# Redesigning a Minibinder for a CheY-like Chemotaxis Protein

The target is a CheY-like chemotaxis protein from *Dichotomicrobium thermohalophilum*.

Target sequence: MSKLAGRRILVAEDEYLIAMELRQEVEKTGAEILGPTASIDETLHLLRTAGSVDAALLDINLGGEMAYPVADALLERGIPIIFISGFGREGISDKYATAPLLDKPVVMQRLHACLDGVLGS

Starting binder, a 64-residue minibinder: PPSLKEILERALTEAFTKILREIDEEYARVKRAGGNPEKEEALVELYRFYMRLYEDMHDIIEAL

This is the structural model for those sequences.
């Protein structure tokens, strides 16, 4: 069942194999992937040039930098954020306290639950 | 004191995070060196194997 058909999901993740697995799992839902992007600058460019974005999977540490500029841009556009982190919520500003977080290694059942949660509200 | 469930969850996550990171780093190294399709395929297979194993062990531990 293509539960998220017609949805457009941005993926910002600089680790190759994680990004590959996230792409495959998002595509299994019927959603369109935007990216994956590997840097803050690449992600901001994509946000500026892409059409609608329904949700974003965002690695908090993107290319060795904290992805707050991307998170800020998403928040300003009202785009739901799902953070991906190898460090739990440590280092995530209270500004984003309501955004769900997926610990690495990312369990795909939890990914699907998070997508349903942010897109089904 | 931590429960057995908590001890195993921490140990599993720590070990598999290291394993998966090492596989991903090697994949990145192969790509930067100009690529090697056989090595790339093997690393993808290893990554998927360890991810599947992680998920299975996580489910077993959750039943505790």
């Amino acid at each position: 069942m293509s539960k998220l058909a017609g949805r457009r999901i941005l993926v910002a993740e600089d680790e190759y194999l994680i990004a590959m697995e996230l792409r495959q799992e998002v595509e299994k839902t019927g959603a369109e992937i935007l990216g994956p992007t590997a840097s803050i600058d690449e992600t901001l460019h994509l946000l500026r040039t892409a059409g609608s974005v329904d949700a974003a999977l965002l690695d908090i540490n993107l290319g060795g930098e904290m992805a707050y500029p991307v998170a800020d841009a998403l928040l300003e556009r009202g785009i739901p954020i799902i953070f991906i982190s190898g460090f739990g919520r440590e280092g995530i500003s209270d500004k984003y306290a309501t955004a769900p977080l997926l610990d690495k290694p990312v369990v795909m059942q939890r990914l699907h639950a998070c997508l349903d949660g942010v897109l089904g509200s | 004191p931590p429960s057995l469930k908590e001890i195993l969850e921490r140990a599993l996550t720590e070990a598999f995070t290291k394993i998966l990171r090492e596989i991903d780093e090697e994949y990145a190294r192969v790509k930067r060196a100009g690529g090697n399709p056989e090595k790339e395929e093997a690393l993808v297979e290893l990554y998927r194997f360890y991810m599947r194993l992680y998920e299975d062990m996580h489910d077993i531990i959750e039943a505790l």

Every structure and every binding effect below is computed, by scoring interfaces that a model generated; nothing here is measured.

## 1. Ala28Gln/Tyr47Lys

This mutant carries one edit on each binder helix, and it scores far below the starting design, which remains the best design so far. In the starting model, binder Ala28 sits against target Tyr16, while binder Tyr47 covers target Leu17, Ile18 and Glu21. With both edits in place, the model no longer places the binder confidently. Lysine swaps an aromatic ring for a flexible charged chain, which probably suits Leu17 and Ile18 poorly, but the two edits cannot be separated here.

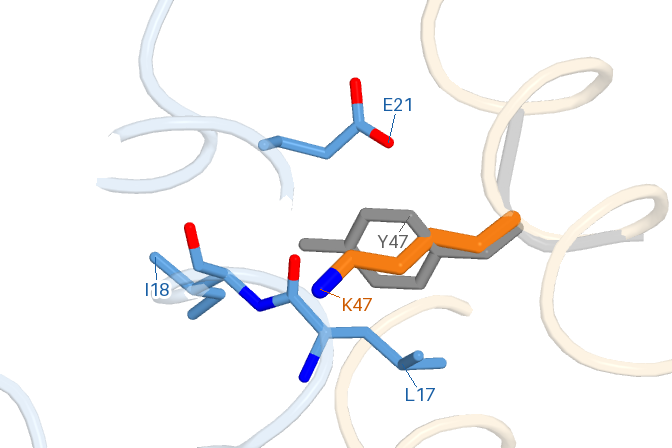
Binder Tyr47Lys beside target Leu17, Ile18 and Glu21, with the old side chain gray, the new one orange and the target blue; the mutant is laid onto the earlier design's pose. Only one of the repeated predictions is pictured each time, with dashes for its possible hydrogen bonds; the text counts only contacts that most of the models share.

## 2. Lys31Tyr

Replacing Lys31, on binder helix 1, leaves the predicted binding about level, so the starting design stays in front. The lysine has no steady partner on the target; the new tyrosine rests against target Tyr16. Elsewhere, binder Glu55 loses its hydrogen bond to the backbone of target Met108. The gain and the loss may offset each other, though the contacts alone do not prove it.

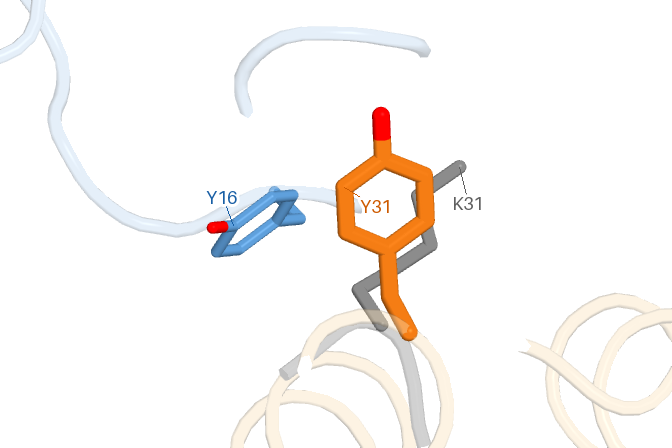
Binder Lys31Tyr and target Tyr16.

## 3. Asp24Ala

Removing the acid at position 24 of helix 1 gives a mutant that is predicted to bind worse, and it is set aside. Binder Asp24 hydrogen-bonds to the backbone of target Tyr16, Leu17 and Ile18, and does so despite lying near the like-charged target Glu15. Alanine cannot make side-chain hydrogen bonds, which likely accounts for the drop. The modelled interface also loses its confident placement.

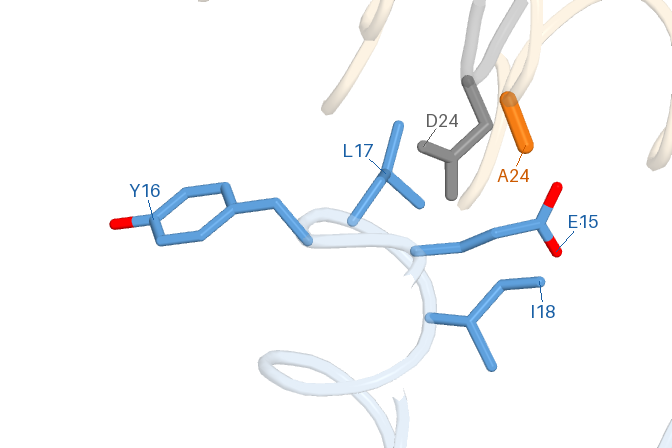
Binder Asp24Ala near target Glu15, Tyr16, Leu17 and Ile18.

## 4. Tyr47Met

Here Tyr47, on helix 2, is edited alone, and the mutant scores below the best design so far, still the starting one. The tyrosine lies over target Leu17, Ile18 and Glu21; with methionine, no reliable placement of the binder emerges. Methionine is nonpolar and fairly long, so greasiness and length do not seem to be enough. The missing aromatic ring is a plausible reason.

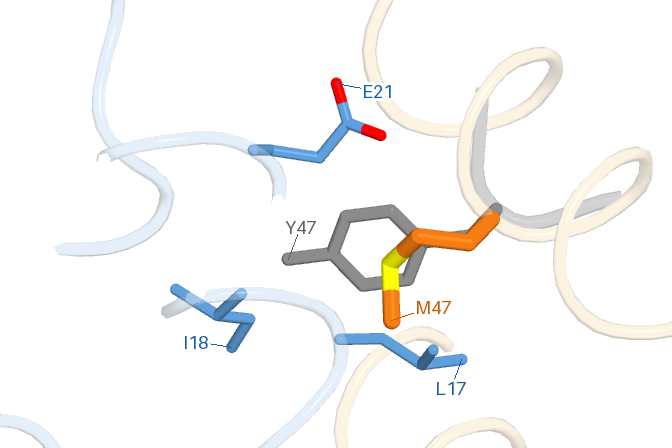
Binder Tyr47Met near target Leu17, Ile18 and Glu21.

## 5. Tyr27Gly/Arg48Met

This double mutant is predicted to bind far worse than the starting design, which is kept. Binder Tyr27, on helix 1, packs against target Tyr16 and Leu17. Binder Arg48, on helix 2, forms a salt bridge with target Glu21 and a hydrogen bond to target Gln24. Glycine removes an entire aromatic side chain and methionine removes a positive charge, so either edit could do harm. Their shares cannot be told apart from this mutant, whose modelled pose is uncertain.

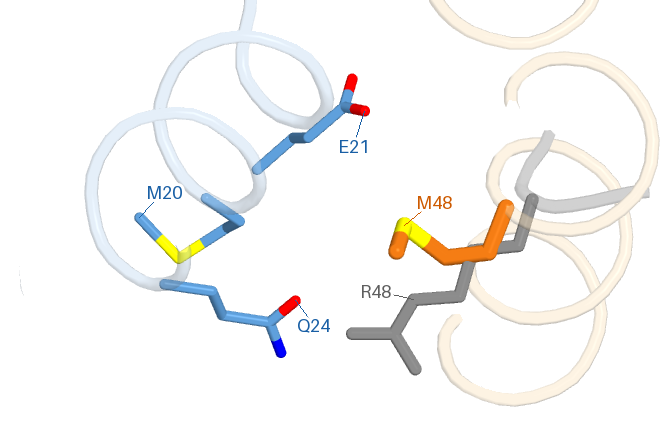
Binder Arg48Met near target Met20, Glu21 and Gln24.

## 6. Asp24Tyr

Position 24 is edited again, now to a large aromatic residue, and the result scores far below the starting design, which holds its place. The aspartate's hydrogen bonds to the backbone of target Tyr16, Leu17 and Ile18 have no dependable replacement in the model. Tyrosine lacks the acid's charge, as alanine does, and it is also much bulkier. That added size may explain why the predicted loss exceeds the one for alanine.

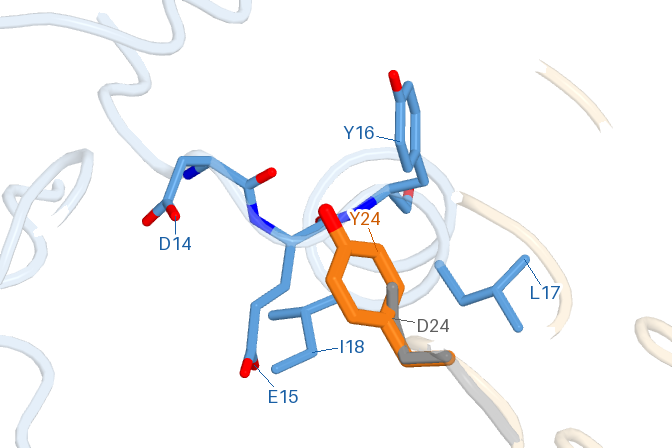
Binder Asp24Tyr near target Asp14, Glu15, Tyr16, Leu17 and Ile18, with the mutant laid onto the earlier design's pose.

## 7. Thr17Glu

With Thr17 of helix 1 changed to glutamate, the mutant is predicted to bind better than the starting design and becomes the best design so far. The threonine makes only slight contact with target Lys104 and Pro105, whereas the glutamate lies firmly against both. A negative side chain beside a positively charged lysine is a favorable match, and this probably contributes, although the model shows no distinct salt bridge.

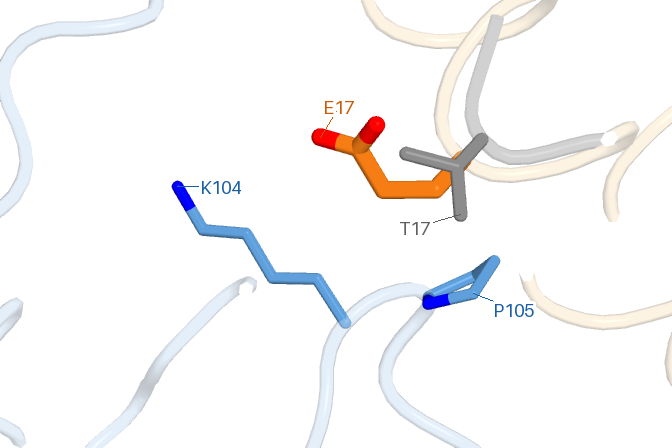
Binder Thr17Glu near target Lys104 and Pro105.

## 8. Asp24Asn

This edit, made on the design carrying Glu17, scores below it, so the Glu17 design carries on. Asparagine is close to aspartate in size but has no charge. In the model it keeps hydrogen bonds to the backbone of target Tyr16 and Leu17, but loses the one to Ile18 and the packing against Tyr16. Alanine, tyrosine and asparagine all lack the negative charge and all are predicted to be worse than aspartate, which suggests that the charge strengthens this backbone contact.

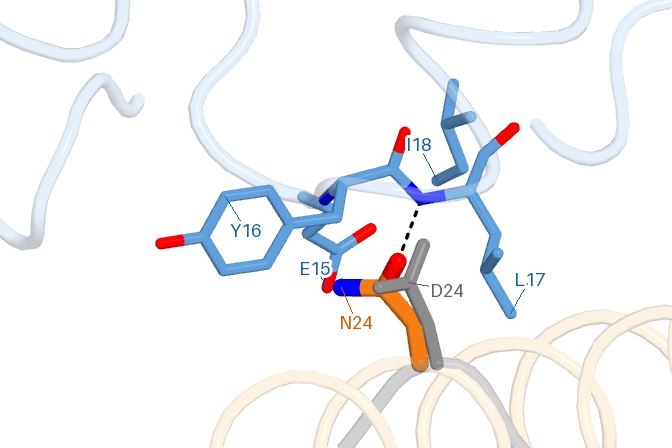
Binder Asp24Asn near target Glu15, Tyr16, Leu17 and Ile18.

## 9. Tyr47Leu

Leucine in place of Tyr47 is predicted to bind worse, and the Glu17 design remains the one to beat. The leucine still touches target Leu17 and Glu21 but gives up Ile18. The surroundings shift too: binder Ala28 loses target Tyr16, and binder Val44 moves from target Met20 to Leu17. Like methionine, leucine is nonpolar without being aromatic, so the same inference holds: this spot seems to want the ring.

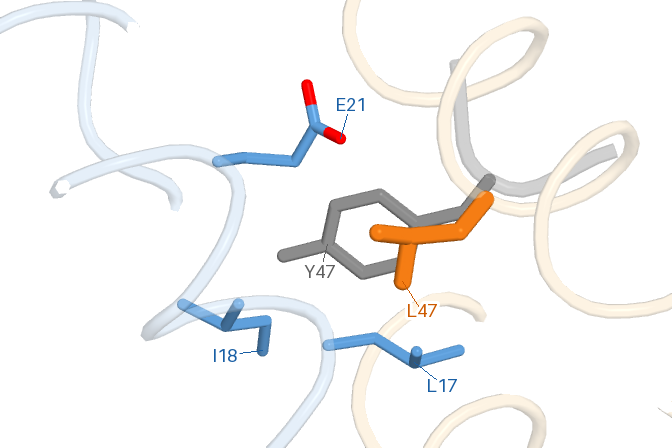
Binder Tyr47Leu near target Leu17, Ile18 and Glu21.

## 10. Tyr27Val/Tyr47Met

Both interface tyrosines are replaced in this mutant, which scores far below the Glu17 design; that design is retained. Tyr27 covers target Tyr16 and Leu17, and Tyr47 covers Leu17, Ile18 and Glu21. Neither replacement is held confidently in the model. Tyr47Met alone, tried on the starting design, has a smaller predicted cost, so losing the ring at Tyr27 may add to the damage. The different backgrounds keep that tentative.

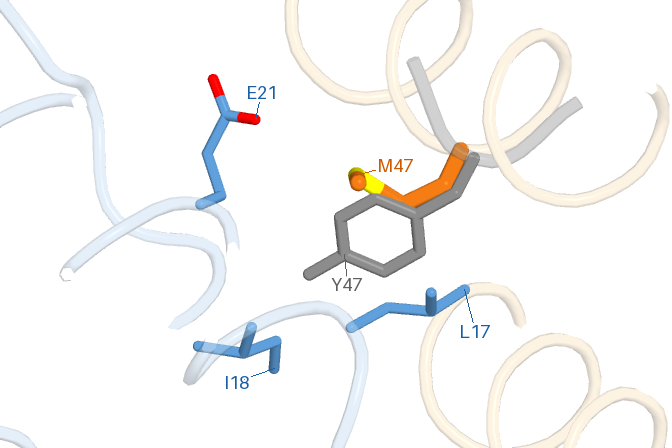
Binder Tyr47Met near target Leu17, Ile18 and Glu21.

## 11. Leu20Trp

Enlarging Leu20, on helix 1, produces a mutant that is predicted to bind far worse, and the Glu17 design stands. The leucine packs against target Pro105. Tryptophan is also largely nonpolar but much bigger, and the model finds no trustworthy arrangement for it. Excess size is the likely problem.

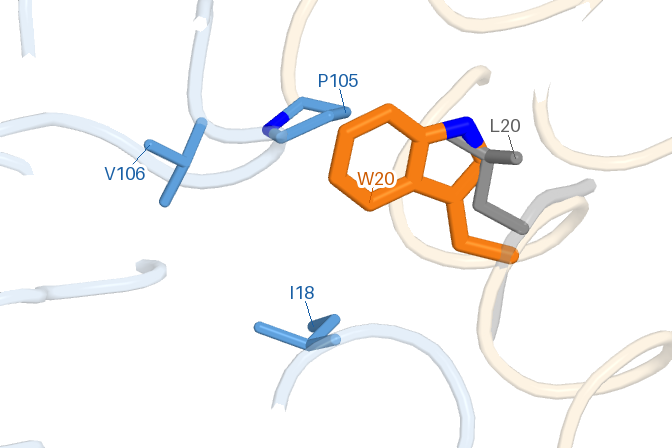
Binder Leu20Trp near target Ile18, Pro105 and Val106.

## 12. Thr13Phe

Changing Thr13, near the start of helix 1, to phenylalanine gives a score far below that of the Glu17 design, which is kept once more. The contacts point the other way: threonine only grazes target Lys104 and Pro105, while phenylalanine packs against both. They therefore do not explain the result. More contact is not automatically better, and a bulky nonpolar group may carry costs that this list of neighbors does not show.

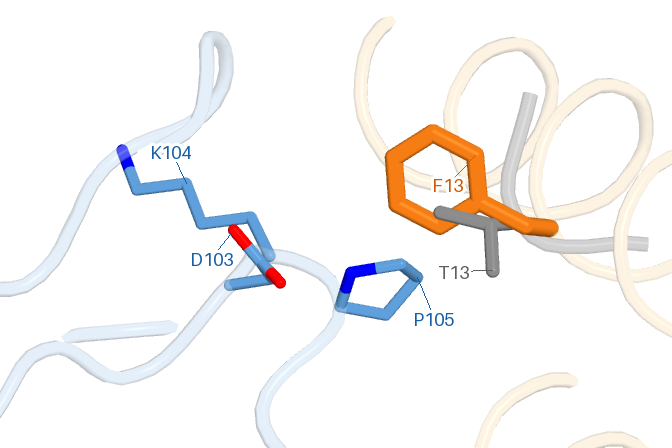
Binder Thr13Phe near target Asp103, Lys104 and Pro105.

## 13. Thr13Asn/Tyr54Phe

This pair of edits, one on each helix, is predicted to bind better than the Glu17 design, and the mutant takes over as the best design so far. Asn13 is small and polar, and it touches target Pro105 only lightly. Phe54 keeps the packing of Tyr54 against target Pro105 and Val107. Losing the tyrosine's hydroxyl may suit these nonpolar neighbors, but the edits arrive together, so neither can claim the gain.

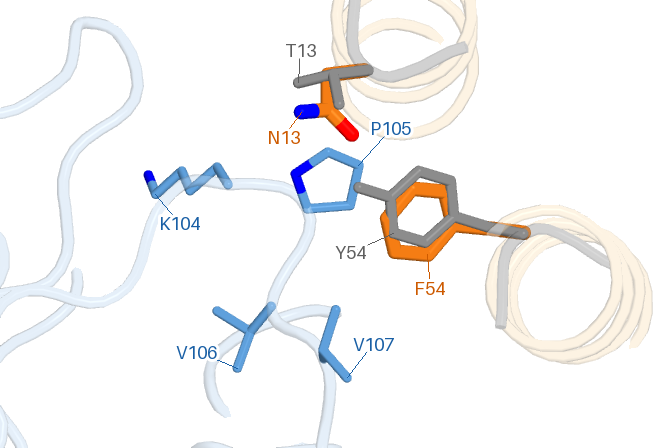
Binder Thr13Asn and Tyr54Phe near target Lys104, Pro105, Val106 and Val107.

## 14. Phe16Tyr

Adding a hydroxyl to Phe16, on helix 1, makes a mutant that scores far below the best design so far, which keeps Phe16 along with Glu17, Asn13 and Phe54. The phenylalanine has only a glancing contact with target Pro105, and the tyrosine has no confident placement. So slight a contact does not account for so large a predicted loss. The added polarity may be unwelcome here, but that is a guess.

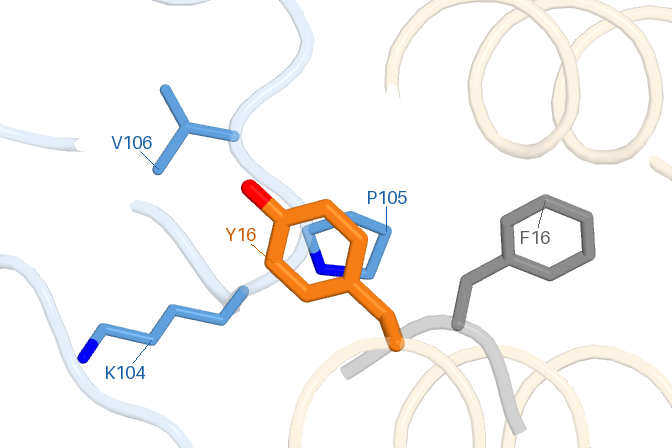
Binder Phe16Tyr near target Lys104, Pro105 and Val106.

## 15. Met51Arg

Putting arginine at position 51 of helix 2 yields a mutant that is predicted to bind better, and it becomes the best design so far. The methionine touches target Val106 and Met108 only lightly; the arginine hydrogen-bonds to the backbone of Val106. Two further hydrogen bonds appear, from binder Tyr47 to the backbone of target Ile18 and from binder Glu55 to that of Met108. A polar, charged side chain can use exposed backbone in a way methionine cannot, which likely helps.

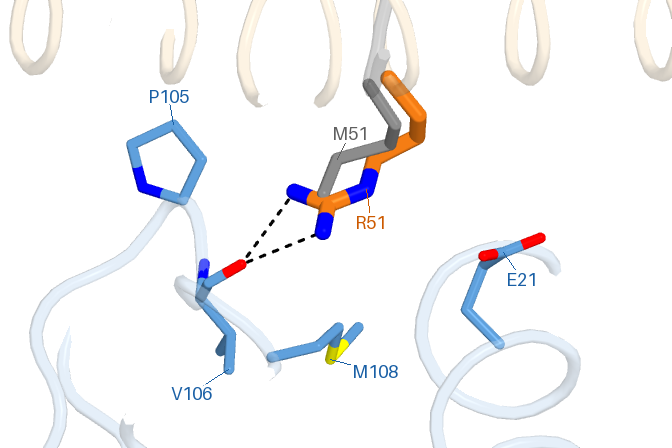
Binder Met51Arg near target Glu21, Pro105, Val106 and Met108.

## 16. Lys31Tyr

The edit at position 31 returns, now on the Arg51 design, and again the score is about even, so the Arg51 design is unchanged. Lysine merely brushes target Tyr16, while tyrosine packs against it, and binder Arg48 gains contact with target Met20. The extra contact brings no clear predicted benefit on either background. This position appears tolerant.

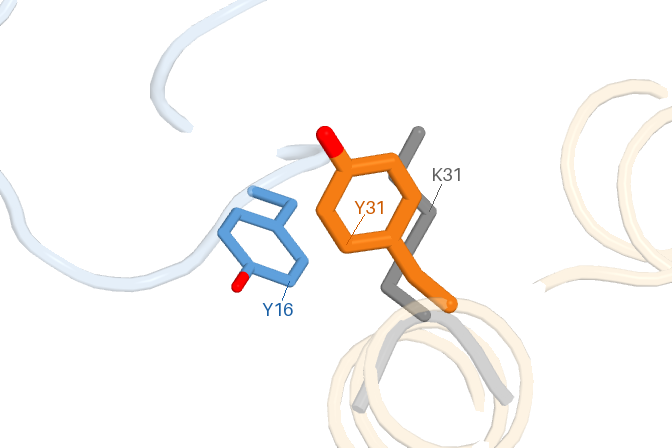
Binder Lys31Tyr and target Tyr16.

## 17. Arg48Gln

Exchanging Arg48 for the neutral glutamine makes little difference to the predicted binding, and the Arg51 design is kept. Arginine's salt bridge with target Glu21 disappears, leaving glutamine in slight contact with target Met20. The charge pair therefore seems to add little overall. This also hints that Tyr27Gly did much of the harm in the earlier pairing with Arg48Met, though methionine is not glutamine and the background differs.

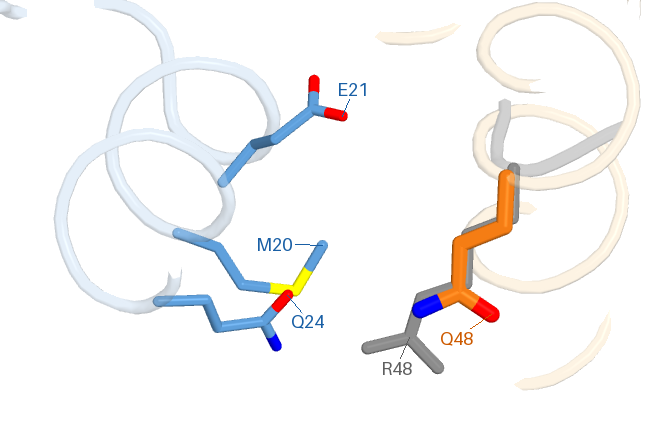
Binder Arg48Gln near target Met20, Glu21 and Gln24.

## 18. Leu53Glu

Turning Leu53 of helix 2 into glutamate gives a mutant that scores on a par with the Arg51 design, which is left as it is. Neither side chain has a steady contact with the target. With no partner there to gain or lose, a neutral outcome is unsurprising, even for a change from nonpolar to charged.

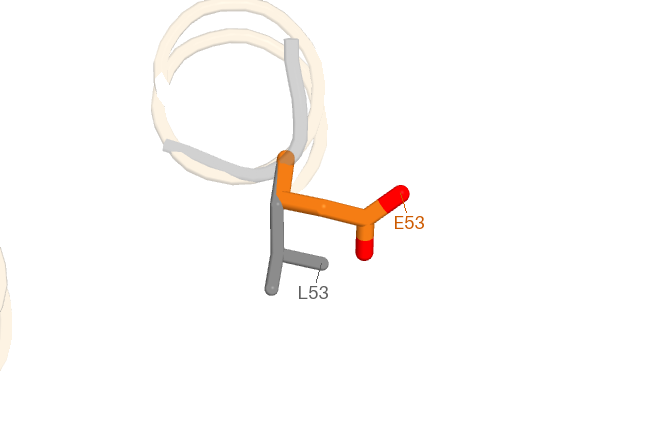
Binder Leu53Glu, with no target residue close enough to be drawn.

## The final design

The best design overall is the Met51Arg mutant, which combines Thr13Asn, Thr17Glu, Met51Arg and Tyr54Phe and is predicted to bind far better than the starting design.

Final binder: PPSLKEILERALNEAFEKILREIDEEYARVKRAGGNPEKEEALVELYRFYRRLFEDMHDIIEAL

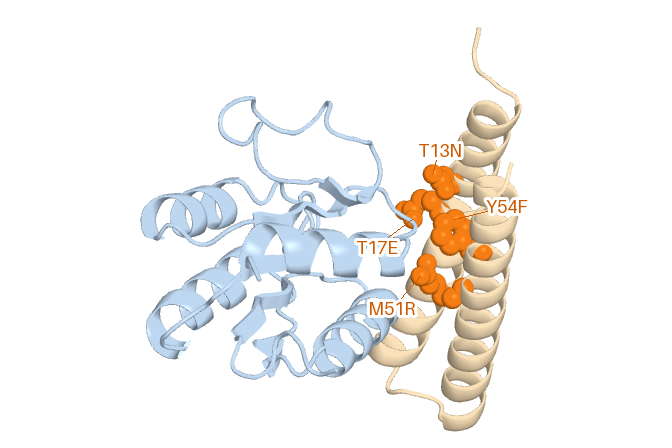
The whole final complex, with the target pale blue, the binder pale orange and the side chains that differ from the start shown as orange spheres.

## What this target wants from a binder

The predictions favor an acid at binder position 24, where aspartate reaches the backbone of target Tyr16, Leu17 and Ile18; alanine, asparagine and tyrosine all score lower. They favor an aromatic residue at position 47, over Leu17, Ile18 and Glu21, since leucine and methionine fall short even though they are nonpolar. Tyr27 probably matters as well, but it is only ever edited alongside another residue.

Around target Lys104 and Pro105, the predictions favor glutamate at position 17 and leucine rather than tryptophan at 20. Phenylalanine is preferred to tyrosine at 16, for reasons the contacts leave open. At 13, phenylalanine is best avoided; asparagine there and phenylalanine at 54 do well together, with their separate effects unknown. Near Val106, arginine at 51 is favored over methionine.

Positions 31, 48 and 53 accept the changes tried with little predicted effect. The broader lesson is to protect the contacts at 24 and 47 first, to match charge and polarity at the edges, and to distrust bulk that merely adds contact.